Client: The surface our binder covers runs along a helical face of the target, over the neighbouring strands and out to the segment near its C-terminus. The target is a DUF3291 domain-containing protein from Pseudomonadota.

Its sequence is: MPVLSVTRLHVRSWRHVPVVLLATLRSAHQARRAEGNLAVAVLGDVKNTFWARSAWQNEDAMRAYIWSGVHRRIMSNLSTWCDEAAVAHWEAEKPEIQSWEEAHHYLQRYGREPVIDPSKHGTLAHAPPPRVRGWAHLRLK

The starting minibinder, 64 residues long, is: SEDEYIELEFGENGELDAKQFKKLARFVLAVMKNNRPFYDKFKAAGQSFEKLVEIIRKDLKKDQ

Consultant: The binder lays its extended N-terminal segment alongside a target strand and sets three helices against the adjoining surface. All structures and binding changes here are computed predictions, not experimental observations. We compare each variant with the best design so far, called the reference.

Client: Binder Phe38, in helix 2, rests against target Trp14, Val17 and Pro18. What does F38Q do to the strength of the complex?

Consultant: Nothing notable is predicted, so the starting design remains the reference. Gln38 keeps target Trp14 and trades Val17 and Pro18 for Asn48. The site apparently accepts either an aromatic ring or a neutral amide.

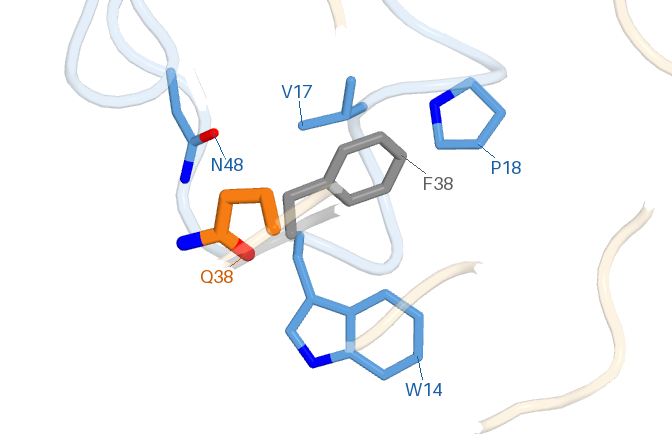
F38Q is shown with the old side chain gray, the new one orange, and target Trp14, Val17, Pro18 and Asn48 blue. These views use one predicted model apiece and draw its polar contacts as dashes; only those that persist from model to model count as bonds in the text.

Client: Take V28A+N35M+F38Q+D59A. Besides Phe38, this replaces binder Val28, against target Leu21; Asn35, hydrogen-bonded to the target backbone at Asp45, Lys47 and Asn48; and Asp59, which touches target Leu22 and salt-bridges to target Arg26. Is this variant a downgrade?

Consultant: No, it is a predicted upgrade and becomes the reference. Met35 nestles among target Val17, Gly44, Asn48, Thr49 and Phe50, and Gln38 meets target Val17 and Pro18. Ala28 only grazes target Leu21, while Ala59 touches target Arg26 without a salt bridge. Methionine's flexible, nonpolar chain may more than repay the lost hydrogen bonds, but no single edit can take the credit.

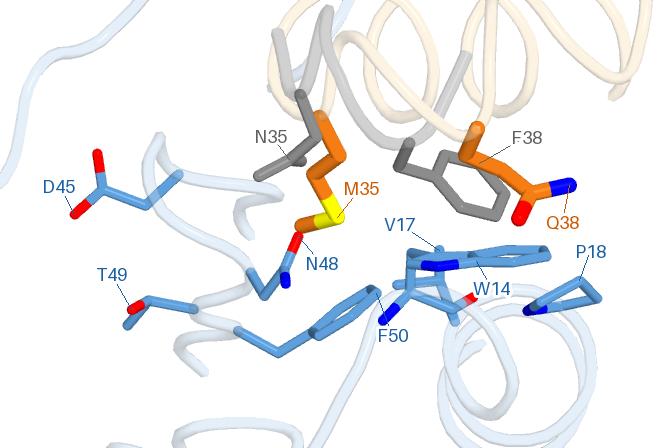
N35M and F38Q are shown with target Trp14, Val17, Pro18, Asp45, Asn48, Thr49 and Phe50.

Client: Binder Lys41 lies against target Trp14. Would swapping the reference for the K41R variant improve our hit?

Consultant: No, it is modelled as a lateral change, and lysine stays. Arg41 keeps that contact but sits near the like charge of target Arg15, which may cancel any benefit from its broader tip.

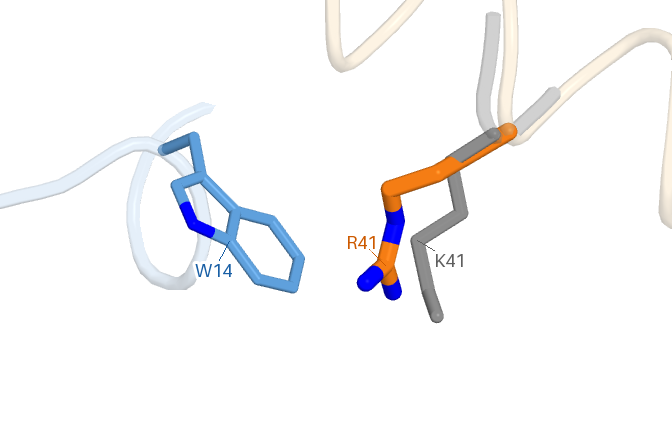
K41R is shown beside target Trp14.

Client: Binder Gln38 contacts target Val17 and Pro18. If Q38E were adopted, would it be worth keeping?

Consultant: No, predicted binding declines. Glu38 touches the same residues, so the likely cost is holding a charge against a nonpolar patch, partly away from water. That would also explain why the uncharged phenylalanine and glutamine are both tolerated.

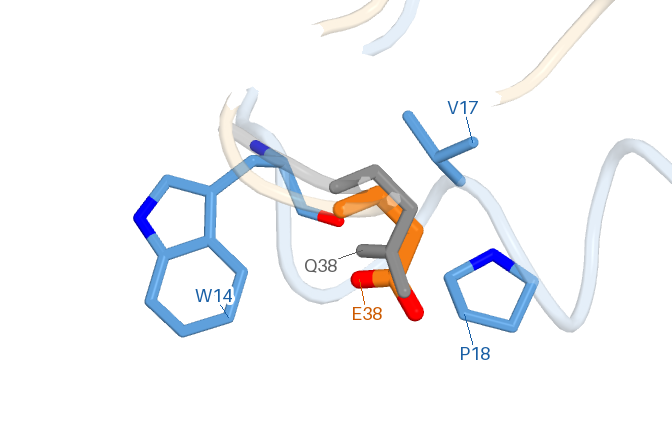
Q38E is shown with target Trp14, Val17 and Pro18.

Client: Binder Leu8 touches target Leu138 and Leu140 and pairs its backbone with that of Arg139. Does L8I improve binding?

Consultant: No, the prediction is roughly neutral, so leucine stays. Ile8 loses target Leu140 but retains Leu138 and the backbone pairing, which may be what matters most here.

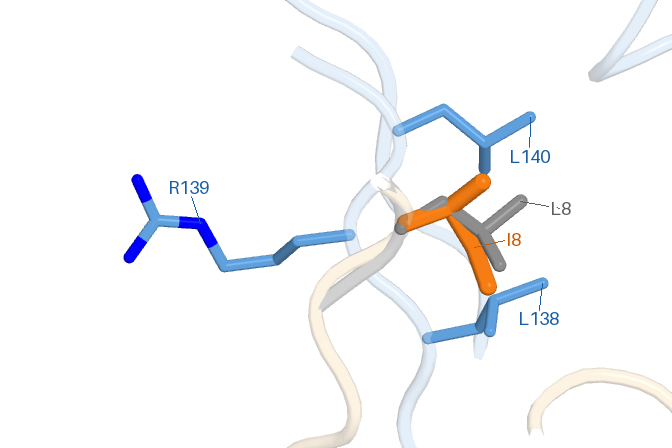
L8I is shown with target Leu138, Arg139 and Leu140.

Client: Binder Gln47 sits in a loop, with no lasting target contact. What does Q47Y do to the strength of the complex?

Consultant: It strengthens it in the prediction, and the edit joins the reference. Tyr47 has no lasting target contact either, though binder Glu2 now meets target Ser99 and Trp100 and hydrogen-bonds to the latter's backbone. The effect may be indirect; local contacts do not explain it.

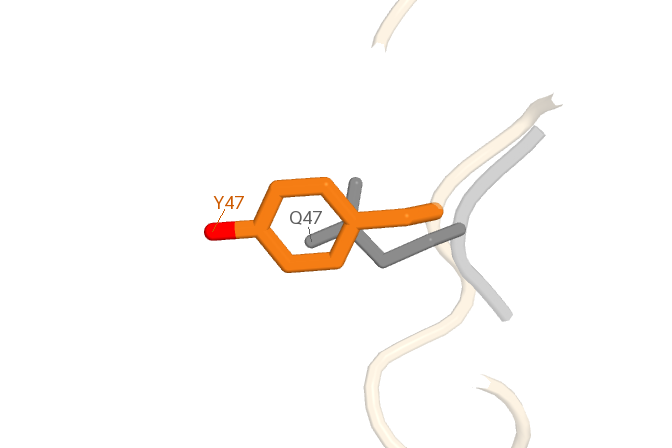
Q47Y is shown with no target residue near enough to draw.

Client: Binder Ala25, in helix 1, also lacks a persistent target contact. Should the A25G variant be considered a downgrade?

Consultant: No, it is a computed upgrade and is carried forward. Gly25 stays off the target, but binder Met32 gains target Pro18 and Leu21, and binder Gln38 gains target Trp14. Some contacts with target Gly44 and Arg53 disappear. Glycine usually destabilizes helices, yet removing a methyl group here may let the helices settle differently.

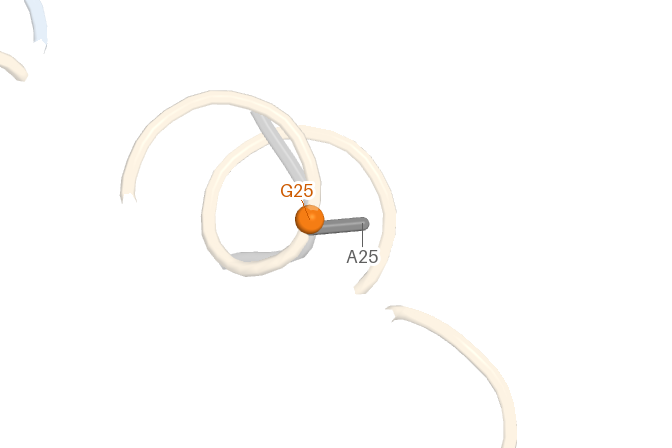
A25G is shown with no target residue in drawing range.

Client: Binder Asn34 now leans on target Arg133. Would swapping the reference for the N34Y variant improve our hit?

Consultant: No, it is a predicted setback. Tyr34 keeps target Arg133, adds Gly44, Asp45 and Val46, and hydrogen-bonds to the Arg131 backbone. However, binder Met32 leaves target Pro18 and Leu21, and binder Phe42 leaves target Trp14. The large ring may win its own contacts by levering the binder off the helical face.

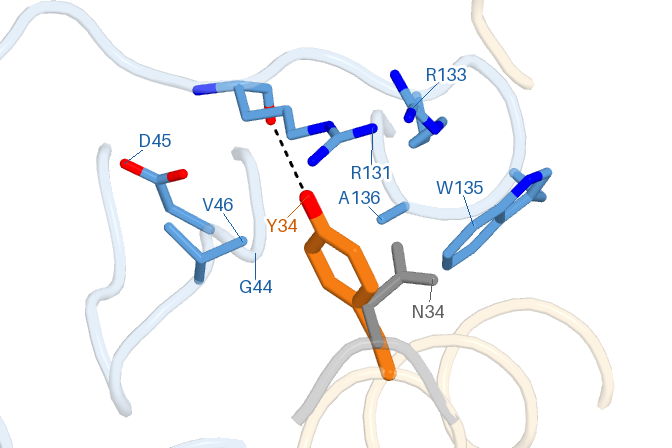
N34Y is shown with target residues including Gly44, Asp45, Val46, Arg131 and Arg133.

Client: Binder Ala59, in helix 3, touches target Leu22 and Arg26. Would A59S be worth keeping?

Consultant: Not especially; modelled binding barely changes, and alanine stays. Ser59 retains only target Leu22, suggesting that this position's contact with target Arg26 contributes little.

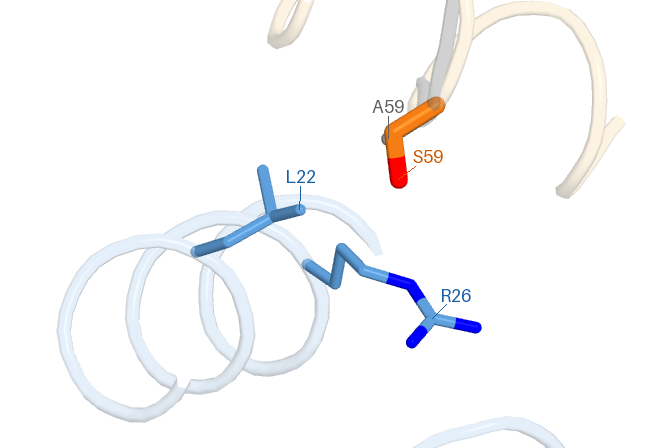
A59S is shown with target Leu22 and Arg26.

Client: The binder's own Arg26, in helix 1, lies on target Trp135. Does R26V improve binding?

Consultant: No, it is predicted to be roughly neutral and is left out. Val26 still meets the tryptophan, so that contact probably depends on side-chain carbon more than on positive charge.

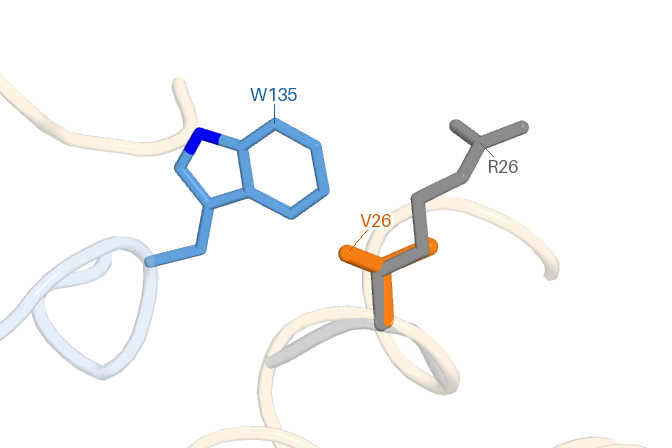
R26V is shown beside target Trp135.

Client: Binder Leu24, on the same helix, contacts target Leu138. What does L24F do to the strength of the complex?

Consultant: It weakens it greatly in the prediction. Phe24 keeps target Leu138 and adds Leu25, but binder Phe10 loses target Leu140 and binder Met32 loses target Leu21. The rigid ring is probably too bulky for this space and disturbs the surrounding fit.

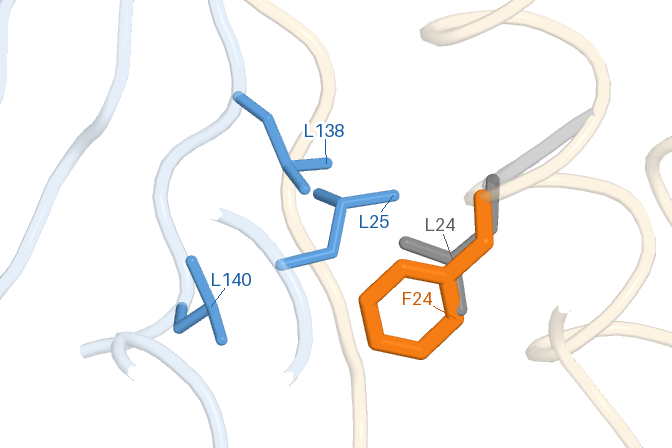
L24F is shown with target Leu25, Leu138 and Leu140.

Client: Consider D3E+I6Q+Q38F+K41E. Binder Asp3 touches target Ser99 and hydrogen-bonds to the Trp100 backbone. Binder Ile6 covers target Trp135 and Leu138, pairing backbones with His137 and Arg139. Binder Gln38 and Lys41 meet target Trp14, and the glutamine hydrogen-bonds to target Asn48. Is this variant a downgrade?

Consultant: Yes, a large predicted downgrade. Gln6 keeps the backbone pairing and hydrogen-bonds to target Trp135, but loses Leu138. Phe38 trades target Asn48 for Pro18, Glu3 adds contacts with target Trp100 and Val132, and Glu41 stays on target Trp14. A polar side chain on the hydrophobic strand surface is a plausible culprit, though I6Q is never tested alone.

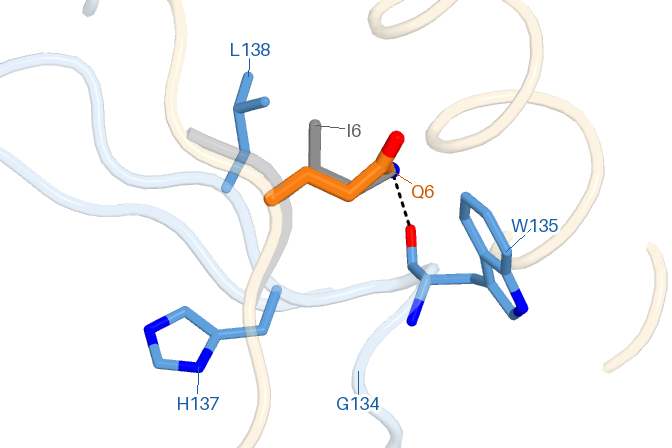
I6Q is shown with target Gly134, Trp135, His137 and Leu138.

Client: Binder Tyr5 lies across target His137 and Arg139, hydrogen-bonding to the arginine. Would moving to the Y5N variant improve our hit?

Consultant: No, a setback is expected. Asn5 reaches only target His137, and binder Glu4 loses its backbone hydrogen bond to that histidine. Asparagine is polar but seems too short to span both strand residues as tyrosine does.

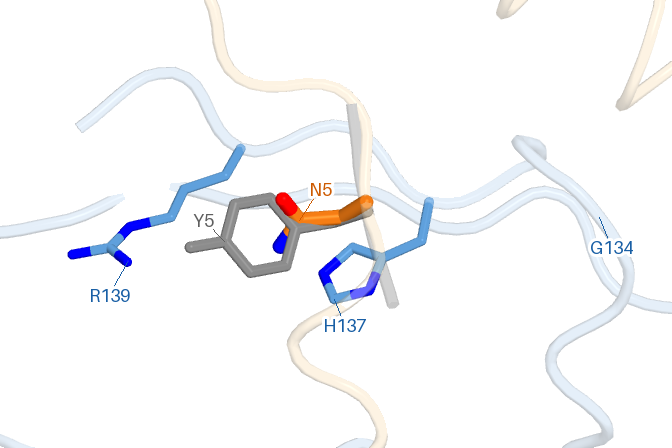
Y5N is shown with target Gly134, His137 and Arg139.

Client: Binder Glu4 makes that backbone bond in the reference. Binder Phe10 contacts target His29, Arg32 and Leu140; binder Met35 contacts target Val17, Asn48 and Phe50; and binder Gln64 skims target His29 and Arg33. If E4R+F10Q+M35W+Q64I were adopted, would it be worth keeping?

Consultant: No, computed binding declines. Arg4 loses the bond and meets target Gly134. Gln10 replaces the ring's packing with hydrogen bonds to target Arg32 and the Leu140 backbone, while Trp35 and Ile64 keep their predecessors' partners. Lost nonpolar contact at binder position 10 or crowding at 35 could be responsible; this variant cannot separate them.

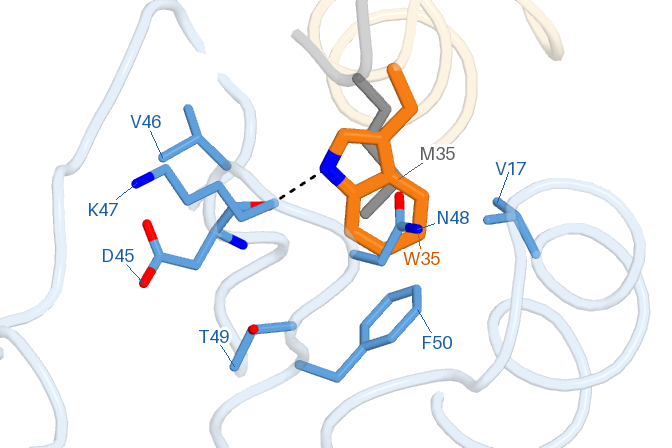
M35W is shown with target residues including Val17, Asn48 and Phe50.

Client: Binder Ile56, in helix 3, presses against target Leu25. Does I56A improve binding?

Consultant: No, it makes predicted binding far worse. Ala56 no longer holds any target contact, and binder Ala28, Val31 and Met32 all lose target Leu21. Isoleucine probably supports a whole hydrophobic cluster, which loosens when only a methyl group remains.

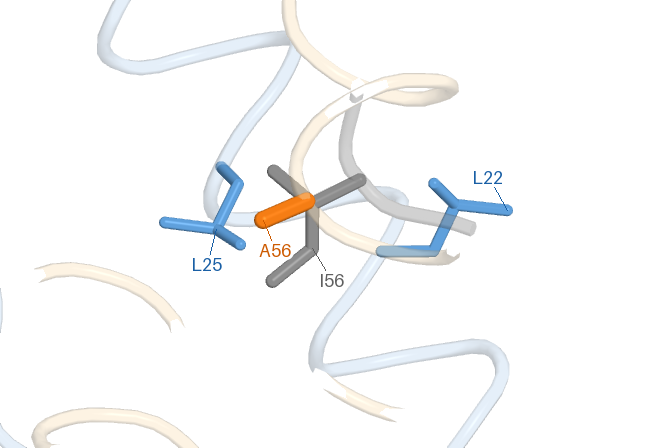
I56A is shown with target Leu22 and Leu25.

Client: F10I+K41R+A59G+Q64M alters binder Phe10 and Gln64, both near target His29, along with Lys41 on target Trp14 and Ala59 on target Leu22 and Arg26. What does it do to the strength of the complex?

Consultant: Nothing notable in the model, so the reference stands. Ile10 keeps target His29, Arg32 and Leu140 and adds backbone pairing with Lys141. Arg41 holds its contact, while Gly59 and Met64 only brush the target. Binder position 10 may need nonpolar bulk more than a ring, although the edits could offset one another.

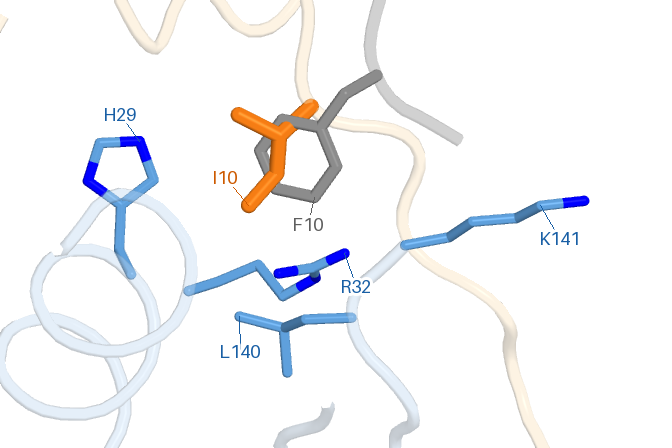
F10I is shown with target His29, Arg32, Leu140 and Lys141.

Client: Binder Asp3 sits by target Ser99 and bonds to the Trp100 backbone. Should the D3T variant be considered a downgrade?

Consultant: No, it is essentially a lateral move in the prediction, and aspartate stays. Thr3 has no stable target contact, while binder Glu2 gains a salt bridge with target Arg53. Either that compensates or the original contacts matter little.

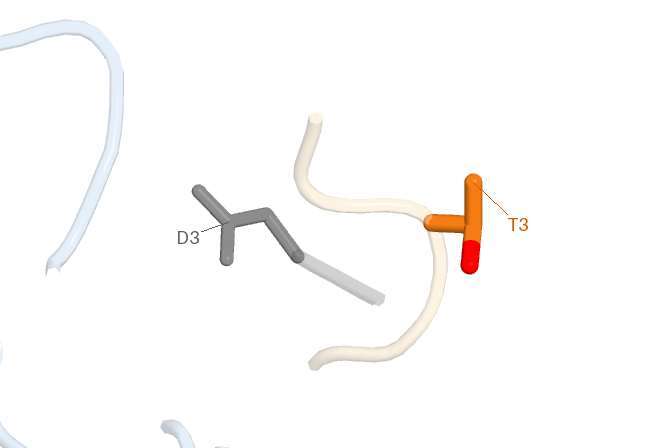
D3T is shown with the old binder laid onto the new pose and no target residue near enough to draw.

Client: Which design comes out best overall?

Consultant: The one carrying A25G+V28A+N35M+F38Q+Q47Y+D59A. It is predicted to bind far better than the start, and its interface is modelled with confidence.

Its sequence is: SEDEYIELEFGENGELDAKQFKKLGRFALAVMKNMRPQYDKFKAAGYSFEKLVEIIRKALKKDQ

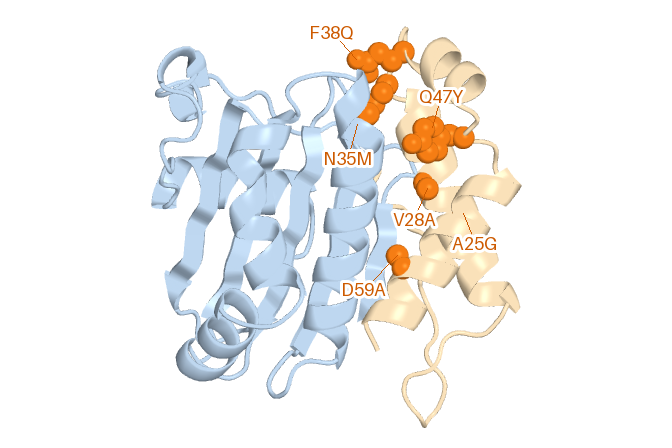
The final complex is shown with the target pale blue, the binder pale orange and side chains that differ from the start as orange spheres.

Client: What does this target want from a binder, then?

Consultant: The predictions favor an extended segment that pairs its backbone with target His137 and Arg139, with a long aromatic side chain like binder Tyr5 lying across them. Nonpolar residues at binder positions 6, 8 and 10 cover target Trp135, Leu138 and Leu140, though the evidence for 6 and 10 comes only from combined edits.

They also favor a closely fitted hydrophobic cluster around target Leu21, Leu25 and Leu138, with leucine at binder position 24 and the bulk of isoleucine at 56. Binder Phe27 and Val31 contact this region broadly but are never varied. Binder Met35, against target Val17 and Phe50, belongs to a favorable combination. Binder Gly25 and Tyr47 each help, perhaps indirectly, although the tyrosine does reach target Pro18 in the final model. Binder positions 3, 26, 41 and 59 look more tolerant.

The predictions disfavor a negative charge at binder position 38, large rings at 24 or 34, and short side chains at 5 or 56. Added contact at one residue is a poor guide by itself, since several weaker variants gain contacts while losing hold around target Leu21.